User: The target is an ApeI dehydratase-like domain-containing protein from Gammaproteobacteria.

Target sequence: MTKLIKTQPQLLKCEQTEQGYQLSLFVPKDLDYFNGHFKDGPILAGVVQLDWAIAAICKQYNIQFAVKNVEVLKFQVVITPGLTMVLAIEQKALNKYVFSYRSAKGQHASGRIVFESVA

Starting minibinder: ELEELEKIVLFFLYGYPYFSEKRGISFSNLVKNTEIDGKKLKDIVEEYIKKKGMSDEELEEYIKKKTIEFLEKNR

Folding the sequences together gives this model.
């Protein structure tokens, strides 16, 4: 498969909250994910939004386990190049985390990630 | 409409081969657990593959082909 090179959002700020973390993210215009997707106007694919959320959860909570399931994934307002948005992440149970993406344009996406565990 | 269904499917699933390789989450798990603008992705996919005359496996291969084709064409 073709190797992707520019694949990450720019982290502007990470704030710890009572419930979890809020990460301010900028969506660079030159991400490889925008090549050909779509000709009329570039938009960020849903699975990319999911991948970024999983990565953020794993980093902030130091998770070494693989994802077992994704649940209750909802996608609404599209994410486009140049957007600044907030990714909120929160632990709901030992192996369950929720995420949401919001911006001035509204709710972009949300879901629940269930990780594998040793127990 | 077929064209609109394809746009929704490709909106969500562009890049799926890279995501699957990296995360190991199945196509079925993603499709069964996703809503786009309040509509279940499973229903959209079922309608799309019925109208195209393809199987779930053929759709997965089609998405892989489209993802690679676009990335290679625009390099």
């Amino acid at each position: 498969m073709t190797k992707l090179i520019k694949t990450q959002p720019q982290l502007l700020k990470c704030e710890q909250t009572e419930q979890g973390y809020q990460l301010s993210l900028f969506v660079p215009k030159d991400l490889d994910y925008f090549n050909g997707h779509f000709k009329d106007g570039p938009i960020l694919a849903g699975v990319v939004q999911l991948d970024w959320a999983i990565a953020a959860i794993c980093k902030q909570y130091n998770i070494q386990f693989a994802v077992k399931n994704v649940e209750v994934l909802k996608f609404q307002v599209v994410i486009t190049p140049g957007l600044t948005m907030v990714l909120a992440i929160e632990q709901k149970a030992l192996n369950k985390y929720v995420f949401s993406y919001r911006s001035a344009k509204g709710q972009h996406a949300s879901g629940r990630i269930v990780f594998e565990s040793v127990a | 409409e077929l064209e609109e269904l394809e746009k929704i499917v490709l909106f969500f699933l562009y890049g799926y081969p890279y995501f699957s390789e990296k995360r190991g989450i199945s196509f079925s798990n993603l499709v069964k657990n996703t809503e786009i603008d309040g509509k279940k992705l499973k229903d959209i996919v079922e309608e799309y593959i019925k109208k195209k005359g393809m199987s779930d496996e053929e759709l997965e291969e089609y998405i892989k082909k489209k993802t690679i084709e676009f990335l290679e064409k625009n390099r």

Expert: All structures and effects on binding discussed here are computed, not measured.

User: The first round changes binder Phe11 to Arg. What happens?

Expert: Phe11, in the first helix, rests against target Ile43 and Phe75 and shares a backbone hydrogen bond with Gly46. The Arg variant is a better predicted binder and becomes the current lead. Arg11 keeps the target's Ile43 and Gly46 as partners, trades Phe75 for Val78, and hydrogen bonds to the Gln76 backbone. A polar side chain may suit this spot better than an aromatic ring, though the new contacts need not be the cause.

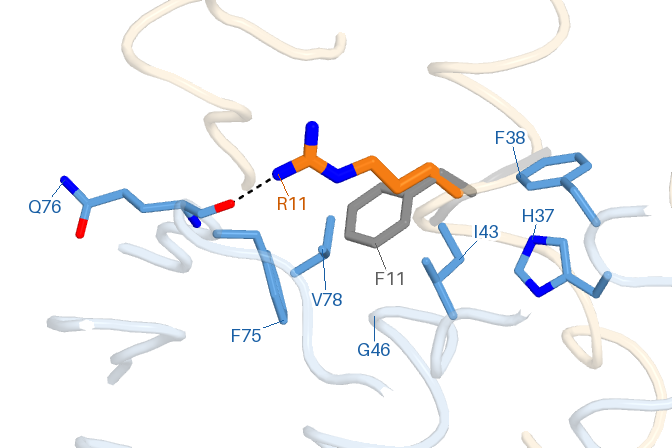
Phe11 to Arg, with the old side chain gray, the new one orange, and target residues including Ile43, Phe75, Gln76 and Val78 blue. In every panel, a dashed line is a polar contact in that particular model; the discussion ignores those that don't recur across predictions.

User: What about Arg23 to Met in the binder's second helix?

Expert: Arg23 forms a salt bridge with target Asp51 and lies against Ile54. Predicted binding is greatly reduced, so Arg stays. Met23 touches target Leu50 instead of either partner, and binder Tyr18 loses its packing and hydrogen bond with target Thr2. The hydrophobic replacement may settle into a different position and disturb the way this helix sits.

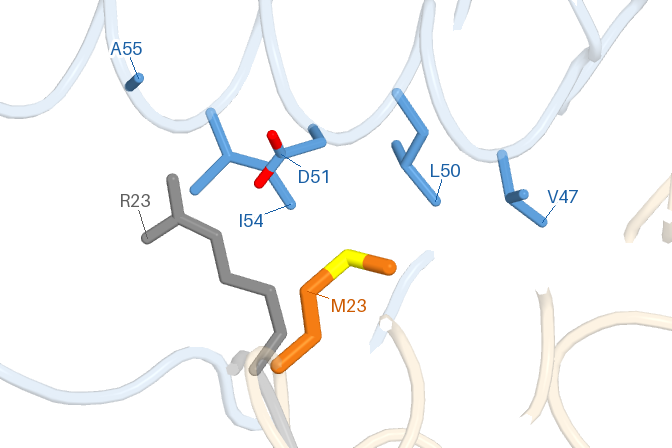
Arg23 to Met, shown with target Leu50, Asp51 and Ile54.

User: How does binder Leu13 to Phe fare?

Expert: Leu13, in the first helix, only grazes target Val47. The mutation comes out ahead in the prediction and joins the current lead. Phe13 makes equally little contact, and binder Leu10 loses its backbone hydrogen bond to target His37, so the contacts do not explain the gain.

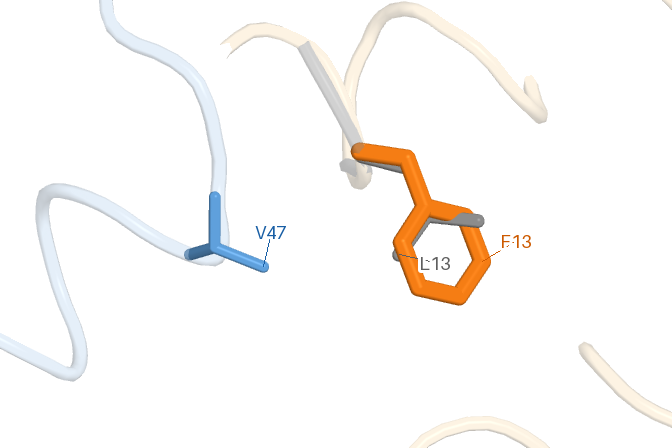
Leu13 to Phe, shown with target Val47.

User: And its neighbour in the binder, Phe12 to Asp?

Expert: Phe12 nestles against target Gly46, Val47 and Phe75, with backbone hydrogen bonds to the first two. The Asp variant is a far poorer predicted binder and is dropped. Asp12 keeps those bonds and adds another to the target's Gly46 backbone, but stops packing against Val47. Binder Arg11 also loses its hydrogen bonds to target Gly46 and Gln76. The likely cost is replacing a large nonpolar ring with a charge that must shed water to enter a hydrophobic patch.

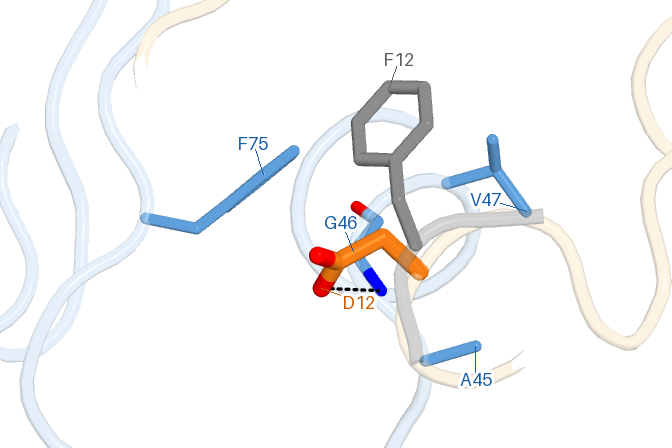
Phe12 to Asp among target Ala45, Gly46, Val47 and Phe75.

User: What does binder Arg23 to Glu do?

Expert: In the current lead, Arg23 touches target Ile54 and engages Asp51 through a salt bridge and a hydrogen bond to its backbone. Predicted binding is essentially unchanged, and Arg is retained. Glu23 puts a like charge near target Asp51 but still leans on Ile54. Meanwhile, binder Arg11 shifts from target Gln76 and Val78 to Phe38 and a salt bridge with Asp40, and binder Tyr14 leaves target His37.

Losing the Asp51 salt bridge therefore seems insufficient to explain the Met result. Polarity and contact with Ile54 may matter more, although the shifts elsewhere could be compensating.

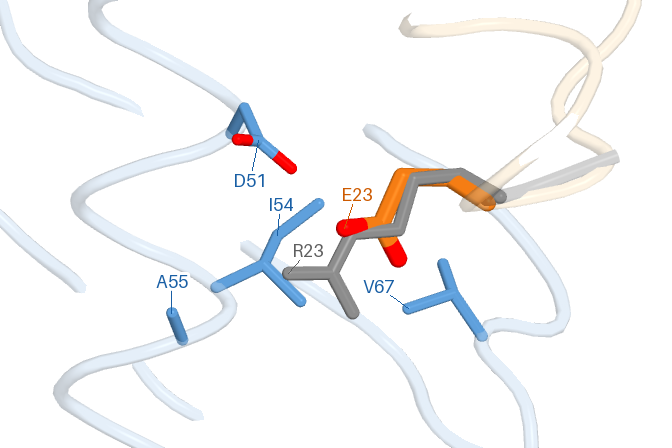
Arg23 to Glu, shown with target Asp51, Ile54 and Val67.

User: What follows from Phe70 to Glu in the binder's fifth helix?

Expert: Phe70 lies against Gly36 in a target loop. Predicted affinity is higher with Glu, which is carried forward. Glu70 only brushes target Asn35 and Gly36, so no new contact accounts for this. Possibly a water-friendly side chain suits the edge of the interface better than a ring.

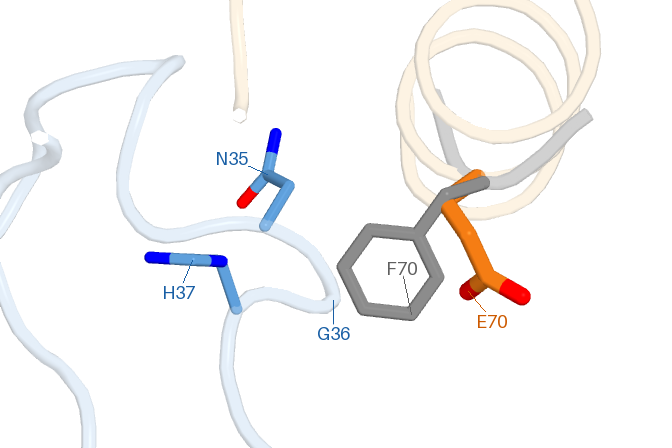
Phe70 to Glu near target Asn35, Gly36 and His37.

User: And Asn29 to Val in the binder's third helix?

Expert: Asn29 hydrogen bonds to target Asn69. The variant comes out level with the current lead in the prediction and is not kept. Val29 cannot make that bond and hardly reaches target Asn69 or Val70, suggesting that the bond contributes little.

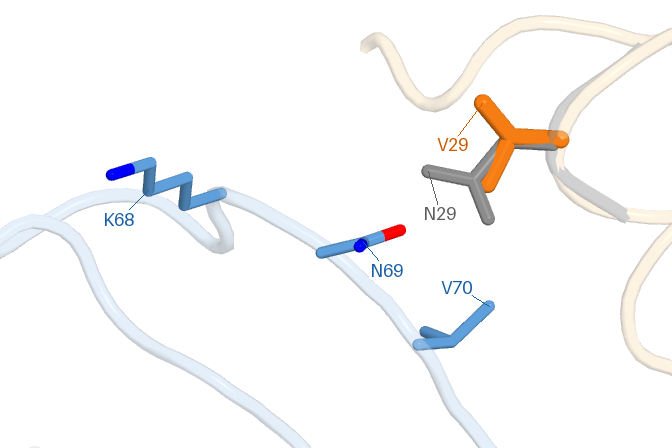
Asn29 to Val beside target Lys68, Asn69 and Val70.

User: How about binder Ile36 to Val?

Expert: Ile36, on the binder's strand, has only marginal contact with target Phe75. Predicted affinity is about the same, so Ile stays. Val36 is similarly peripheral, and shortening the side chain by a carbon probably removes little from the interface.

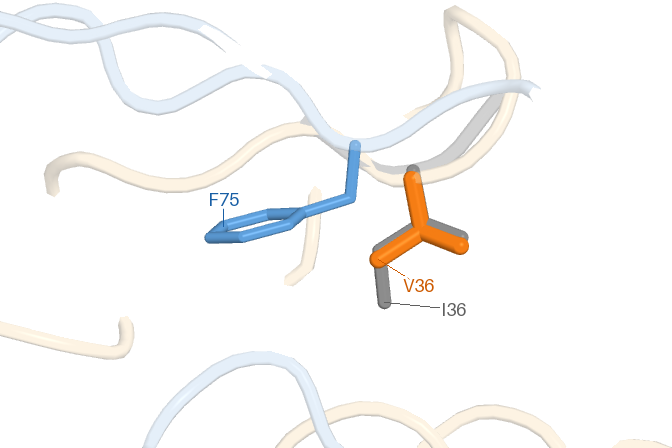
Ile36 to Val, shown with target Phe75.

User: This round takes binder Asn29 to Gln. What is the result?

Expert: The Asn being replaced again has its hydrogen bond to target Asn69. Predicted binding holds steady, and the current lead stands. The longer Gln keeps that bond and adds one to the backbone of target Lys68. Adding a hydrogen bond here matters as little as removing one, perhaps because water is a comparable partner.

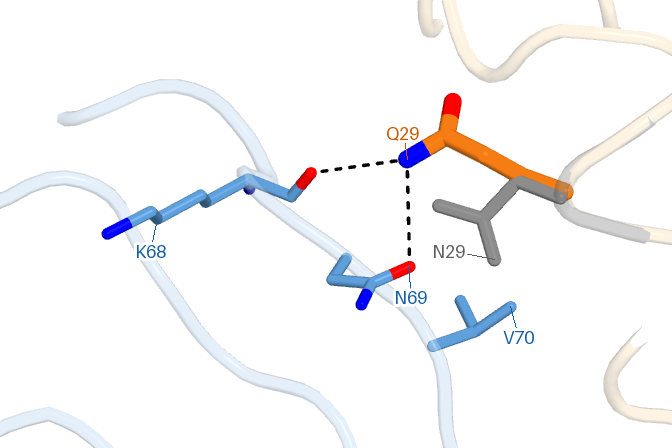
Asn29 to Gln beside target Lys68, Asn69 and Val70.

User: What happens with Ile25 to Val, in a binder loop?

Expert: Ile25 sits against target Val67 and Val70. Neither version comes out clearly ahead in the prediction, and Ile remains. Val25 reaches both valines, so the smaller branched side chain seems sufficient for this nonpolar patch. Nearby, binder Asn29 releases target Asn69 and takes over from binder Asn33 in hydrogen bonding to the target's Val70 backbone.

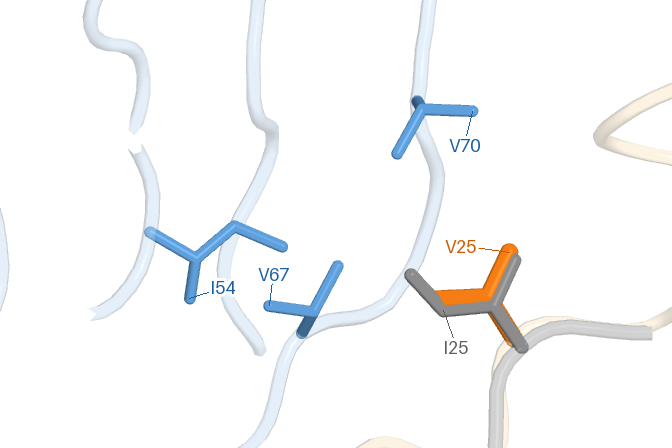
Ile25 to Val, shown with target Ile54, Val67 and Val70.

User: And Arg75 to Trp at the binder's C-terminus?

Expert: Arg75 touches target Thr2 and hydrogen bonds to the Lys3 backbone. There is no real change in predicted affinity, so Trp is not adopted. Its ring contacts target Thr2, Leu4 and Asp32, while the hydrogen bond disappears. These changes may cancel, or a chain end may be too mobile for its contacts to count for much.

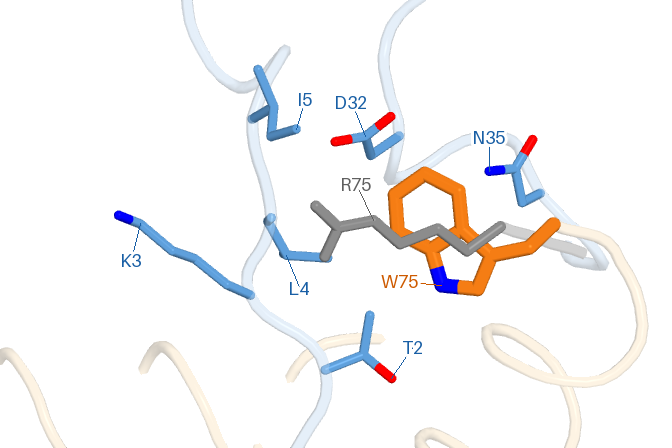
Arg75 to Trp near target Thr2, Lys3, Leu4 and Asp32.

User: What does Leu10 to Phe do in the binder's first helix?

Expert: Leu10 rests on target Phe38. With Phe, predicted binding is improved, and this variant becomes the current lead. Phe10 still meets target Phe38, and its backbone hydrogen bonds to His37. Elsewhere, binder Asn29 gains a bond to the target's Val70 backbone, and binder Arg75 loses its hold on target Thr2 and Lys3. Pairing two aromatic rings plausibly gives a closer fit against the target loop.

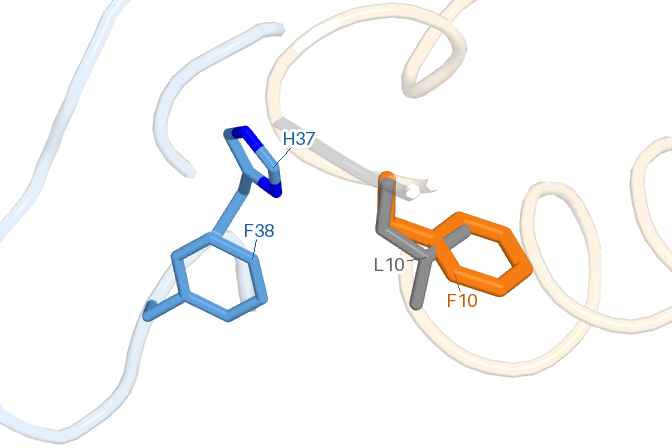
Leu10 to Phe beside target His37 and Phe38.

User: How does binder Glu35 to Met compare?

Expert: Glu35, on the strand, forms backbone hydrogen bonds with target Leu73 and Phe75. The Met variant is a comparable predicted binder and is set aside. Both bonds persist, and their reliance on main-chain atoms probably explains the tolerance.

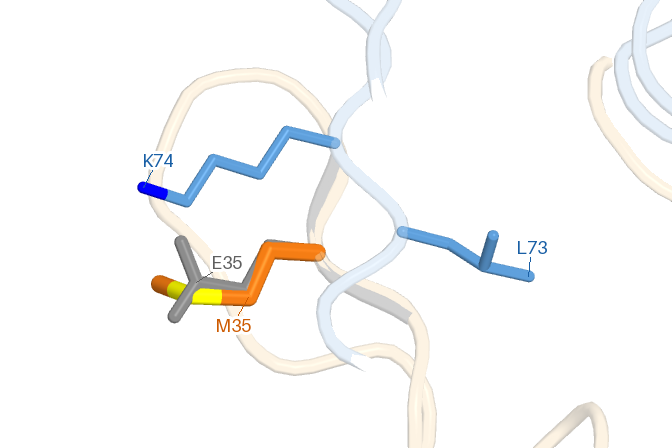
Glu35 to Met alongside target Leu73 and Lys74.

User: What about Lys22 to Leu in the binder's second helix?

Expert: Lys22 lies against target Asp51 and forms a salt bridge with it. Predicted binding is effectively unchanged, leaving Lys in place. Leu22 scarcely reaches Asp51, and binder Lys73 ends up near the like charge of target Lys39. This salt bridge appears dispensable, at least with binder Arg23 present.

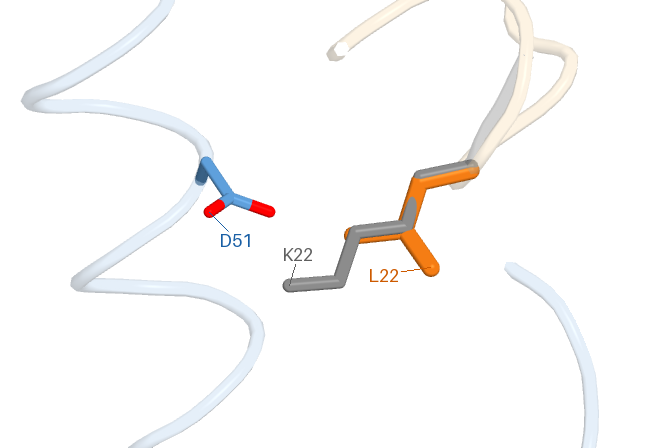
Lys22 to Leu, shown with target Asp51.

User: And binder Arg75 to Gln?

Expert: In the current lead, Arg75 just skims target Thr2 and Asn35. The two designs come out about even in the prediction, so Arg stays. Gln75 makes only faint contact with target Thr2 and Lys3, and binder Asn74 loses its packing against target Gly36. As with Trp, the terminal side chain seems to matter little.

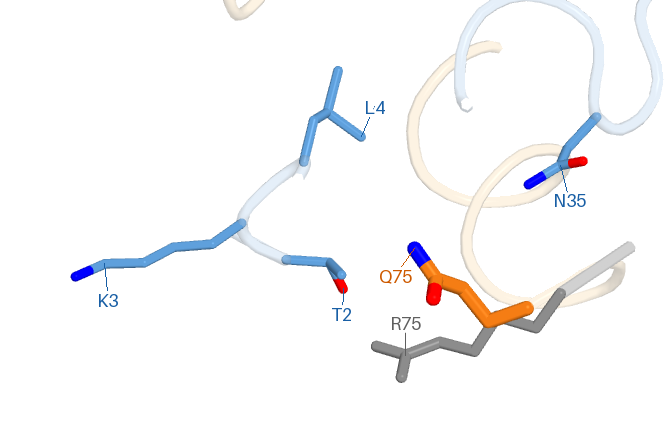
Arg75 to Gln near target Thr2, Lys3 and Asn35.

User: What happens on changing binder Arg11 to Ser?

Expert: Arg11 contacts target Ile43 and Val78 and hydrogen bonds to the backbones of Gly46 and Gln76. Predicted affinity stays about where it is, and the current lead keeps Arg. Ser11 retains only the backbone bond to target Gly46. This suggests that the earlier gain owes more to replacing Phe with a polar residue than to Arg's particular contacts.

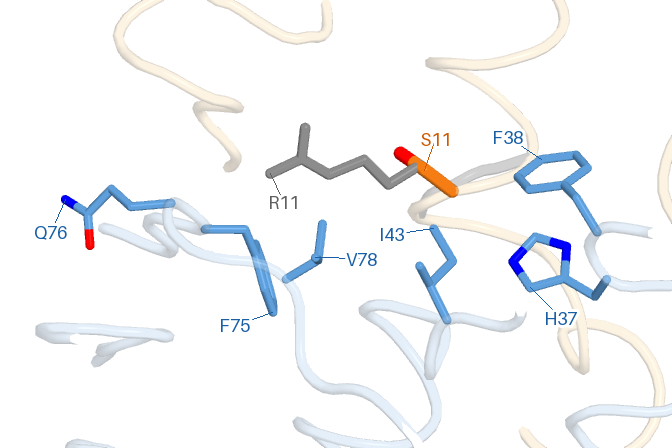
Arg11 to Ser, shown with target Ile43, Gln76 and Val78.

User: How does binder Glu35 to Trp turn out?

Expert: Glu35 pairs through its backbone with target Leu73 and Phe75. Predicted binding is much the same, and Trp is not carried forward. Trp35 preserves the pairing and adds contact with target Val72, while binder Arg75 settles back onto target Thr2. Together with Met, this suggests the backbone does the work at position 35.

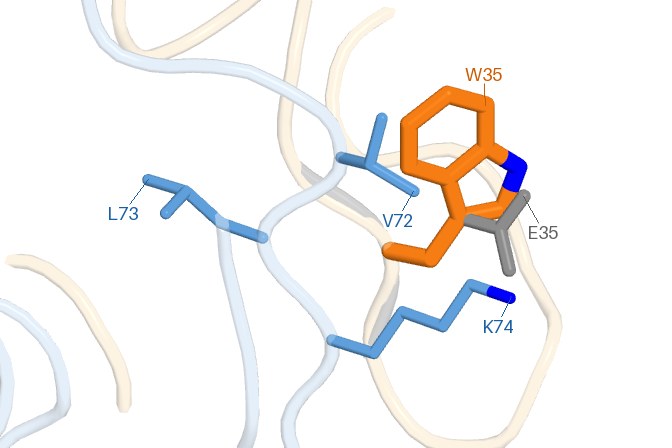
Glu35 to Trp alongside target Val72, Leu73 and Lys74.

User: Which design is best overall?

Expert: The best carries Leu10 to Phe, Phe11 to Arg, Leu13 to Phe and Phe70 to Glu. It is a far better predicted binder than the start, with a confidently modelled interface.

Its sequence: ELEELEKIVFRFFYGYPYFSEKRGISFSNLVKNTEIDGKKLKDIVEEYIKKKGMSDEELEEYIKKKTIEELEKNR

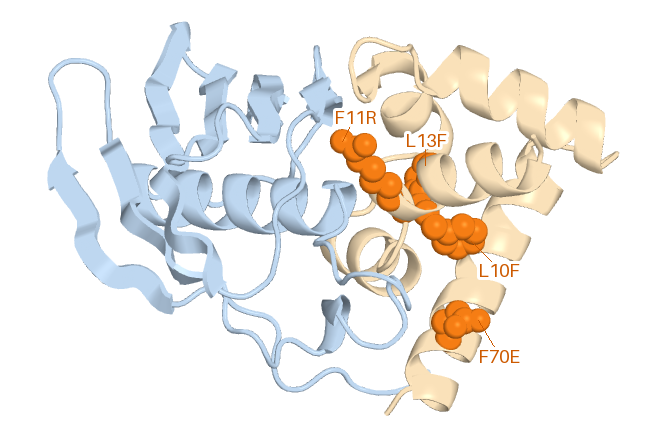
The whole complex, with the target pale blue, the binder pale orange, and side chains that differ from the start as orange spheres.

User: What does this target want from a binder?

Expert: The predictions favor aromatic rings at binder positions 10 and 12, the first against target Phe38 and the second against Gly46, Val47 and Phe75. They also favor polar residues over Phe at binder positions 11 and 70, and Phe over Leu at 13 for reasons the contacts leave open.

Binder Phe19 covers target Val47, Leu50 and Ile54, and binder Tyr18 meets the target's N-terminus, though neither is tested by mutation. Ile or Val at binder position 25 suits target Val67 and Val70. Binder residues 33, 35 and 37 pair through their backbones with target Leu73 and Phe75. The substitutions tried at binder positions 22, 29, 35, 36 and 75 make little predicted difference.

The changes to avoid are Asp at binder position 12 and Met at 23, where the predictions favor a long, charged side chain of either sign that stays against target Ile54.